Tuning a minibinder against a bacterial SLT domain protein

The target was a bacterial transglycosylase SLT domain-containing protein, and the sequence here may be just one domain of it. Its binding site consisted of a short helical stretch and the neighbouring loops.

Target sequence: MENYYANECCRGRVHRIPCGGNIDTWIAEACRAAGLPNTEGWVRGYKTLCERESSYNPNAINTTDYNAHGATVRDGHPLNCSRGLAQCIPLTFAEYHAAGTSKSIYDPVANIAASMGYVRQKYHVSSNGSDLAAKVQQADPTRPPQGY

Starting binder, 93 residues: MKEILEKLLKHYIEYKDESEDLIDEEEQEEVLKSLKKSVFNAMAEKKDNEKLNKELKSAMKELEALEKSKDGVDEDELFDLFFRFIRLVRKNI

Folding the sequences together gives this model.
Amino acid sequence: MENYYANECCRGRVHRIPCGGNIDTWIAEACRAAGLPNTEGWVRGYKTLCERESSYNPNAINTTDYNAHGATVRDGHPLNCSRGLAQCIPLTFAEYHAAGTSKSIYDPVANIAASMGYVRQKYHVSSNGSDLAAKVQQADPTRPPQGY
Amino acid sequence: MKEILEKLLKHYIEYKDESEDLIDEEEQEEVLKSLKKSVFNAMAEKKDNEKLNKELKSAMKELEALEKSKDGVDEDELFDLFFRFIRLVRKNI
Repeated sequence: MENYYANECCRGRVHRIPCGGNIDTWIAEACRAAGLPNTEGWVRGYKTLCERESSYNPNAINTTDYNAHGATVRDGHPLNCSRGLAQCIPLTFAEYHAAGTSKSIYDPVANIAASMGYVRQKYHVSSNGSDLAAKVQQADPTRPPQGY
Repeated sequence: MKEILEKLLKHYIEYKDESEDLIDEEEQEEVLKSLKKSVFNAMAEKKDNEKLNKELKSAMKELEALEKSKDGVDEDELFDLFFRFIRLVRKNI
């Protein structure tokens, strides 16, 4: 697992999310914010998913994949680019925003929590996360990466 | 409604994803004006949907209350309304 560095985290983007942190802490806080227990299923699954989606960089933005469309916004990129640790697109983040978390799509806890709500509804993942890896290939370390 | 949704998402990203702490008073006025326009446009487009229009009228009242706040606009409340309106518009596409 590669941890991001403060210099890499802050380079090139004008984002307010501080560099540094701990993925285990962020997942635990996201579970709490999403009303989910902090189980091994959620932790292992979201460590896999966030590594694949953002390399644990909370300021990540994907400007080149299928989501990179829509009107150019103030940061110079298409509106619908996926952003943050779990690479939420803006609509997903707004729809599944967990109450009490930051309104910033780049906030580590808010981004992961919104993603958890999304996979719960889309993939019918149980609240204890025991079937997360089975139902969401991107969260399954034994299967190849696949967008979720 | 799809055009309304796109404009709401654009304003959210532009106003919240700036690296600074809070949006300034001029930006707050522009965001409020844009949200009120979006509410009016949604009401006009779906004028026969009584359930939706009741919800839109409630959203308008909350926007007006924020606009009239003597202590300034609470940004957290503003973006709470933003997200609730985005979700409302999305459900009615």

The helical part of the site included target Pro90, Leu91, Phe93, Ala94 and Glu95, while the loops supplied residues such as target Val73, Arg74, Leu79, His97 and Lys103. The binder faced them with its first helix, the following loop and its fourth helix. All structures and outcomes here were computed, so every verdict on binding is a prediction rather than a measurement.

Each round modified the working design, meaning the best one so far, and was judged against it. Residues belong to the binder unless marked as the target's.

1. Putting methionine in place of Ile13 was predicted to tighten binding. In the first helix, isoleucine had rested against target Val73, Leu79, Arg83 and Pro90. Methionine kept those neighbours and also reached target Ile105, so its longer, flexible chain probably fitted this largely nonpolar patch better. Nearby, Glu18 traded its contact with target Arg74 for a hydrogen bond to target Ser104, while Glu14 and Asp17 lost some packing. This became the working design.

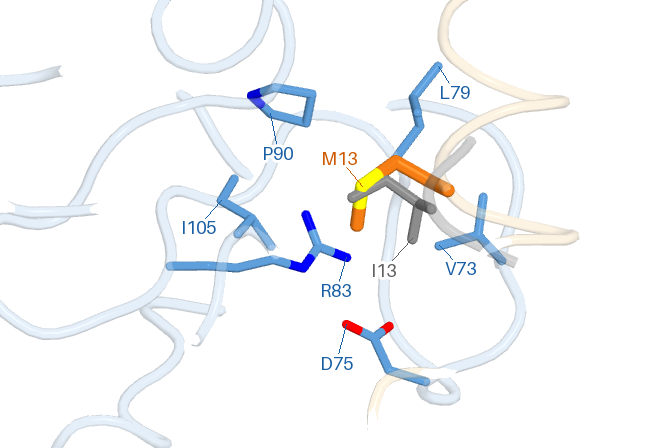
Methionine (orange, new) in place of Ile13 (gray, old), with target Val73, Leu79, Arg83, Pro90 and Ile105 in blue. Throughout, dashed lines are the polar contacts of just the one model drawn; the discussion ignores those that don't recur across predictions.

2. Relative to the working design, phenylalanine in place of Met13 was expected to bind about the same. The ring covered the same patch except for target Ile105, and Tyr12 lost touch with target Phe93. Reaching target Ile105 was apparently not the only way to fill this spot well. Methionine stayed.

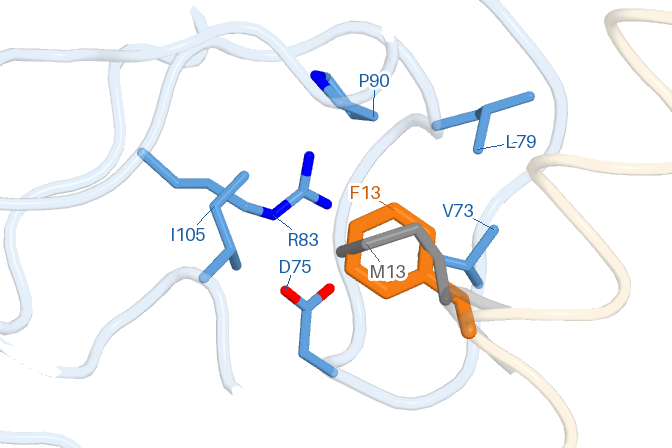
Phenylalanine in place of Met13, among target Val73, Leu79, Arg83, Pro90 and Ile105.

3. The complex with aspartate in place of Glu14 was modelled as about as tight as before. The shorter acid still hydrogen-bonded to the backbone of target Arg74, while its packing shifted from that residue to target Val73. Length seemed to matter little at this end of the first helix, and glutamate was kept.

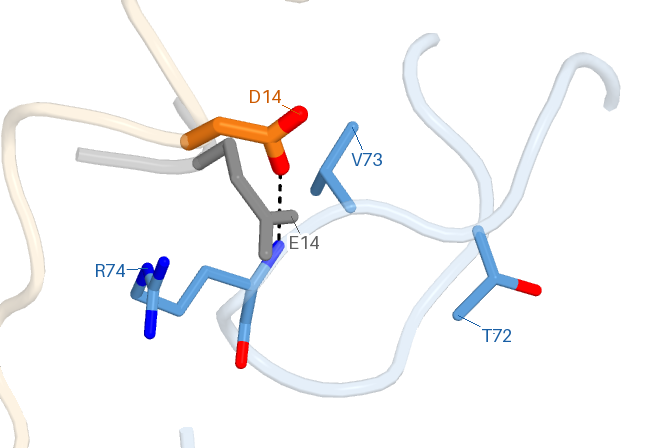
Aspartate in place of Glu14, beside target Thr72, Val73 and Arg74.

4. The predicted outcome of methionine in place of Phe83 was a large loss of binding. From the fourth helix, the ring had lain against target Phe93, Ala94, His97 and Lys103, whereas methionine met only target Ala94. Backbone hydrogen bonds involving Tyr12, Glu14 and Asp76 also disappeared, suggesting that the broad, rigid ring helped seat both helices. Phenylalanine stayed.

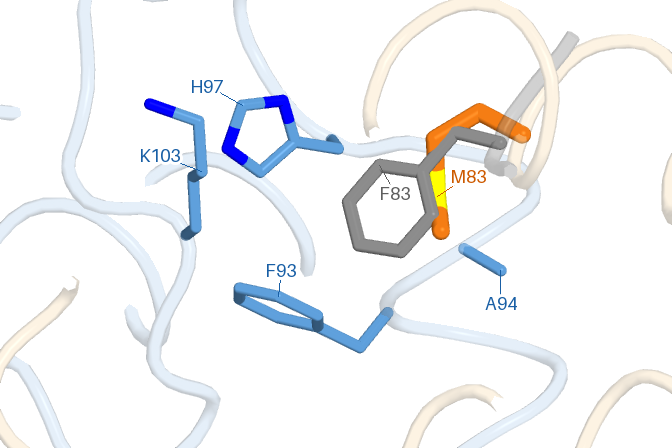
Methionine in place of Phe83, with target Phe93, Ala94, His97 and Lys103.

5. For arginine in place of Glu20, the computed verdict was a roughly equivalent binder. Neither side chain made lasting contact with the target from this loop position, which likely explains why reversing the charge mattered so little. The change was not kept.

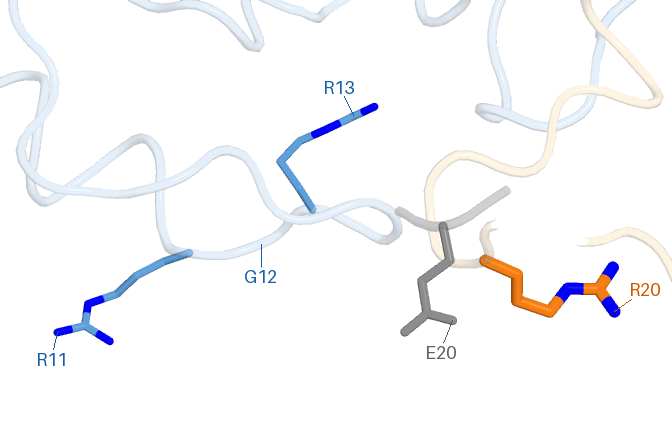
Arginine in place of Glu20, with target Arg11, Gly12 and Arg13.

6. Introducing leucine in place of Asp80 was predicted to weaken binding. This fourth-helix aspartate had formed a salt bridge with target Lys103. Leucine still touched the lysine but could not pair with its charge, and the backbone hydrogen bond from Asp76 to that lysine went too. Nonpolar contact seemed a poor substitute, and aspartate remained.

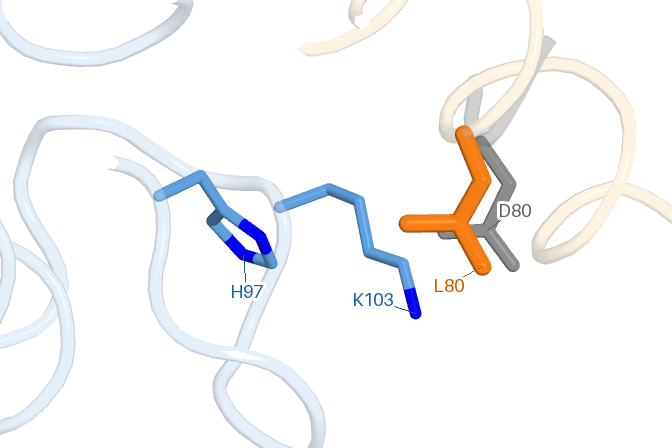
Leucine in place of Asp80, near target His97 and Lys103.

7. Compared with the working design, serine in place of Lys7 together with histidine in place of Ile23 was predicted to bind better. Position 7, in the first helix, had no stable target contact before or after. In the loop, histidine just grazed target Arg74, where isoleucine had made no lasting contact, and Glu14 regained contact with target Val73. These small differences do not really explain the gain, and neither change was tested alone. Both entered the working design.

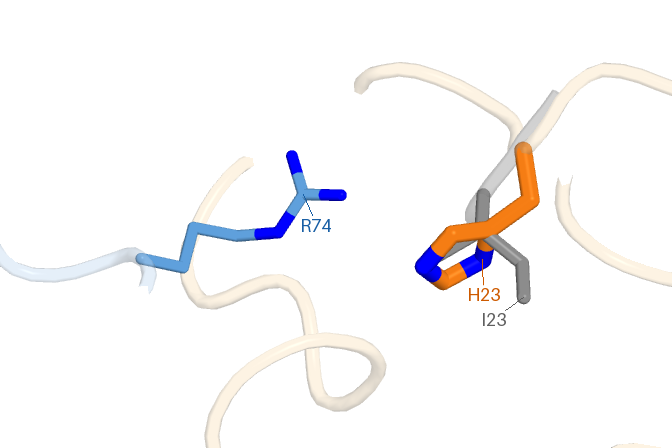
Histidine in place of Ile23, with target Arg74.

8. With lysine in place of Arg90, the modelled complex held about as tightly as the working design. Either residue leaned on target Leu91 from the fourth helix and formed a salt bridge with target Glu95. A long chain with a positive tip appeared sufficient. Arginine was retained.

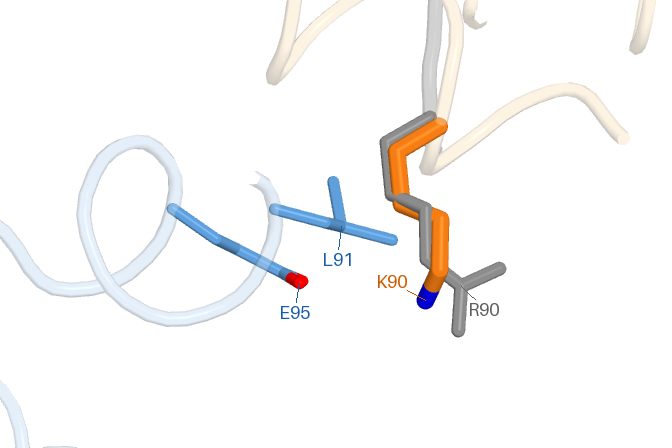
Lysine in place of Arg90, beside target Leu91 and Glu95.

9. The computed result of glutamate in place of Lys10 plus glutamine in place of Lys16 was a loss of binding. Position 10, in the first helix, switched from target Ala71 to target Leu79. In the loop, Lys16 had lain along target Lys103 and Ser104, while glutamine hydrogen-bonded to the serine. Glu14 gained a salt bridge to target Arg74, but Asp76 lost its own to target Lys103. This round alone could not separate the changes, and both were dropped.

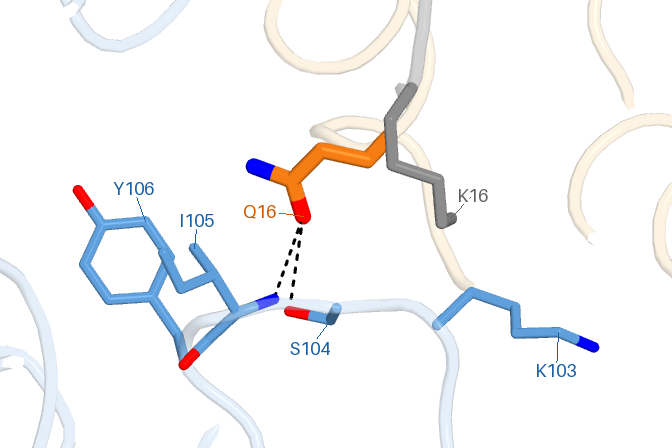
Glutamine in place of Lys16, with target Lys103, Ser104, Ile105 and Tyr106.

10. For phenylalanine in place of Leu5 combined with leucine in place of Asp80, the predicted verdict was a severely impaired binder. Previously, Leu5 in the first helix had touched target Leu91, and Asp80 had paired with target Lys103. The variant could not be placed reliably on the target, so its contacts were unknown. Leu80 had already been unfavourable in round 6. The bulky ring may have added to the problem, but it was never tried alone. Neither change was kept.

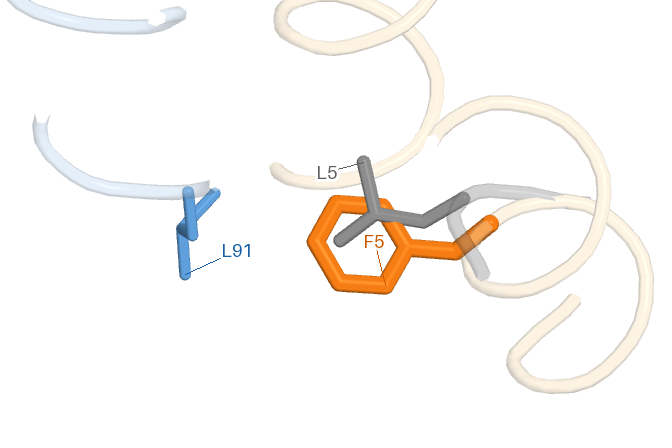
Phenylalanine in place of Leu5, with target Leu91.

11. Using glutamine in place of Lys16 by itself was predicted to make binding weaker. Glutamine hydrogen-bonded to target Ser104 and the backbone of target Ile105, but gave up lysine's packing. Glu18 also lost its hold on target Ser104 and Tyr106, and Lys10 left target Ala71. The new bonds apparently did not repay those losses, and this change could account for round 9. Lysine stayed.

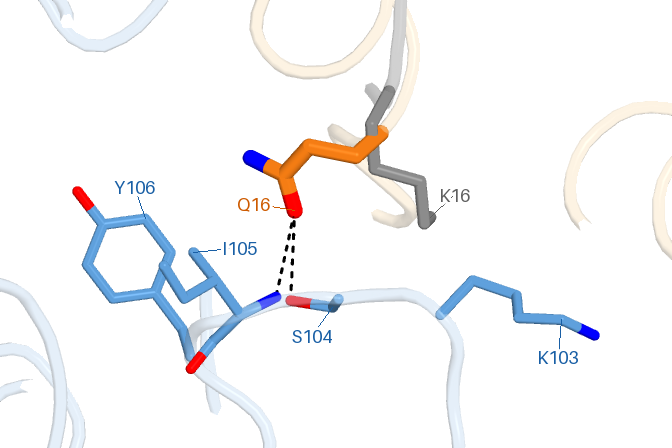
Glutamine in place of Lys16, alongside target Lys103 through Tyr106.

12. Against the working design, proline in place of Asp17 with lysine in place of Arg90 was expected to bind worse. Proline settled against target Arg74, which aspartate had only brushed, and lysine preserved arginine's contacts. However, Lys16 lost contact with target Ser104, and Arg87 lost its hydrogen bond to the backbone of target His97. Since Lys90 alone had been neutral, proline was the likelier cause, perhaps by restricting the loop. The pair was discarded.

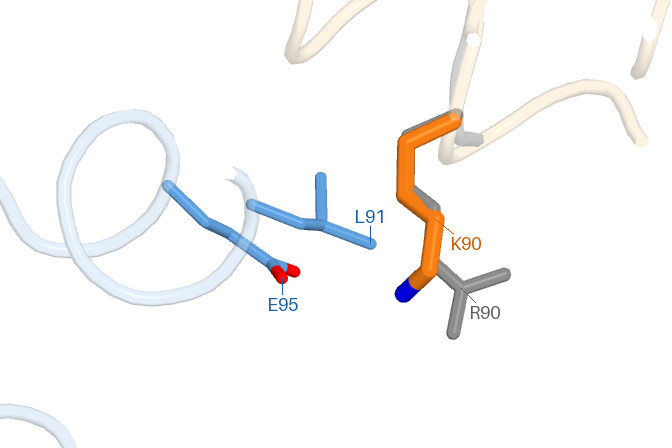
Lysine in place of Arg90 near target Leu91 and Glu95, with the old binder laid onto the new pose.

13. The complex carrying glutamine in place of Glu14 was computed to be about as tight as the working design. Glutamine kept the contact with target Val73 and the backbone hydrogen bond to target Arg74, adding packing and further hydrogen bonding with that arginine. Taken with round 3, this suggested that neither charge nor exact length was essential here. Glutamate remained.

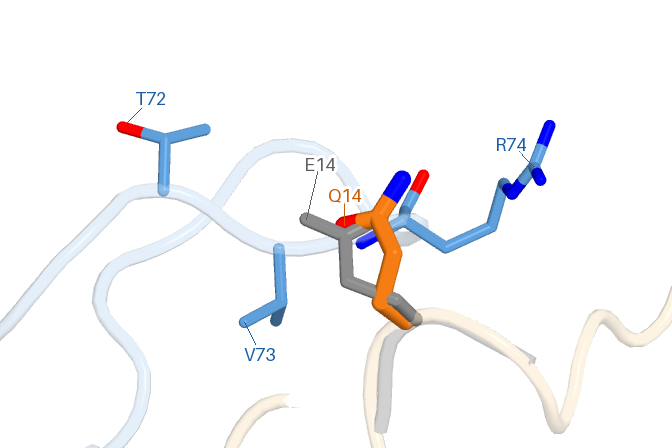
Glutamine in place of Glu14, beside target Thr72, Val73 and Arg74.

14. The modelled effect of valine in place of Glu18 and lysine in place of Asp21 was a loss of binding. Glu18 had hydrogen-bonded to target Ser104 and rested against target Tyr106, whereas valine touched target Arg74 instead. Position 21, in the same loop, made no persistent target contact either way. The contacts pointed toward valine without isolating it, and neither change was adopted.

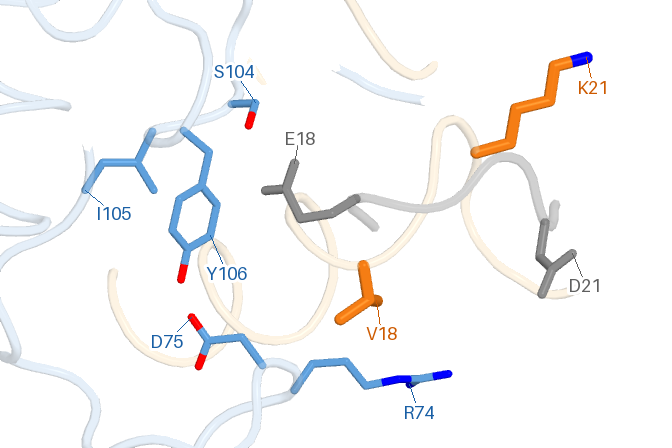
Valine in place of Glu18 and lysine in place of Asp21, with target Arg74, Ser104 and Tyr106.

15. For valine in place of Glu18 alone, the prediction was an impaired binder. Valine again exchanged target Ser104 and Tyr106 for target Arg74, and Glu14 lost its backbone hydrogen bond to that arginine. Valine was thus enough to cause a loss, plausibly because its short, nonpolar side chain lacked glutamate's reach and hydrogen bonding. Glutamate stayed.

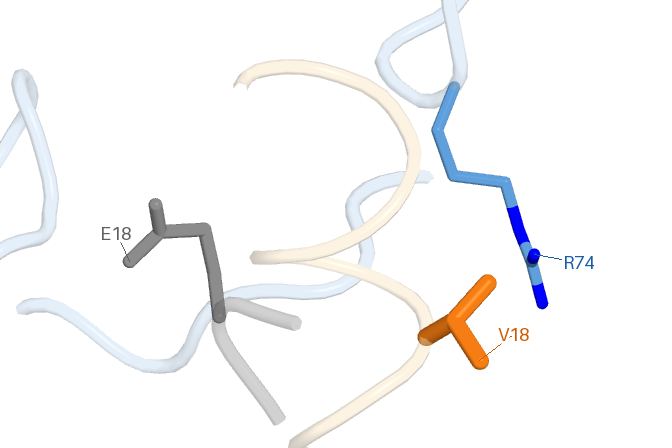
Valine in place of Glu18 near target Arg74, with the old binder laid onto the new pose.

16. Putting asparagine in place of Phe83 was predicted to weaken binding. The small polar side chain only skimmed target Ala94 and His97 and no longer reached target Phe93 or Lys103. Tyr12 and Asp76 also lost hydrogen bonds with target Lys103. As in round 4, the ring's coverage seemed hard to replace, although the contacts do not clearly explain why methionine had cost more. Phenylalanine was kept.

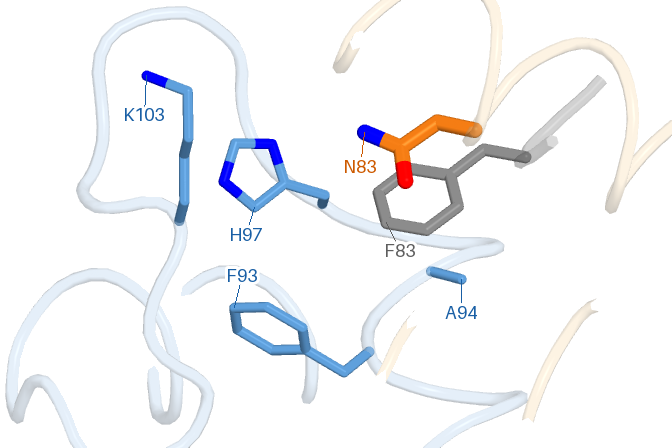
Asparagine in place of Phe83, with target Phe93, Ala94, His97 and Lys103.

17. Relative to the working design, proline in place of Arg87 was predicted to bind worse. Arginine had hydrogen-bonded to the backbone of target Ala94, Glu95 and His97, around the end of a helix, where exposed carbonyls generally suit a positive donor. Proline merely touched target Glu95 and may also have strained the binder's fourth helix. Arginine remained.

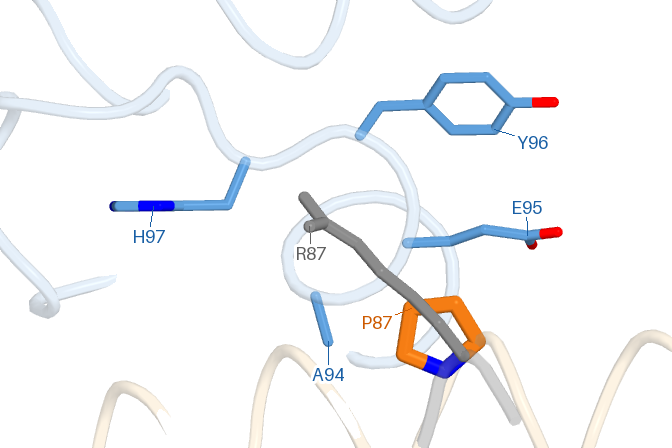
Proline in place of Arg87, with target Ala94, Glu95, Tyr96 and His97.

The best design overall came from round 7, with serine in place of Lys7, methionine in place of Ile13 and histidine in place of Ile23. It was predicted to bind better than the starting design, and its interface was modelled with confidence.

Final sequence: MKEILESLLKHYMEYKDESEDLHDEEEQEEVLKSLKKSVFNAMAEKKDNEKLNKELKSAMKELEALEKSKDGVDEDELFDLFFRFIRLVRKNI

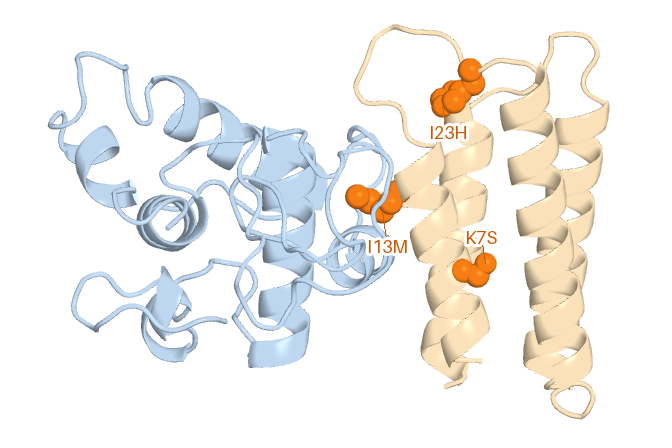
The final complex, with the target pale blue, the binder pale orange and the side chains that differ from the start as orange spheres.

For this target, the predictions favored nonpolar anchors edged by polar partners. That meant an aromatic ring at binder position 83 against target Phe93, Ala94 and His97, and a large hydrophobic residue, methionine or phenylalanine, at position 13 against target Val73, Leu79 and Pro90. Leu5, Leu9, Tyr12, Phe79 and Ile86 added packing, though none was tested individually.

Around these, the models favored an acid at position 80 for target Lys103, lysine at 16 and glutamate at 18 beside target Ser104, and arginine at 87 for the end of the target helix. Arginine and lysine served about equally at 90, opposite target Glu95, and positions 14 and 20 tolerated what was tried. The predictions argued against giving up the ring at 83, putting nonpolar residues at 18 or 80, using glutamine at 16, and introducing proline at 87 or, less certainly, at 17.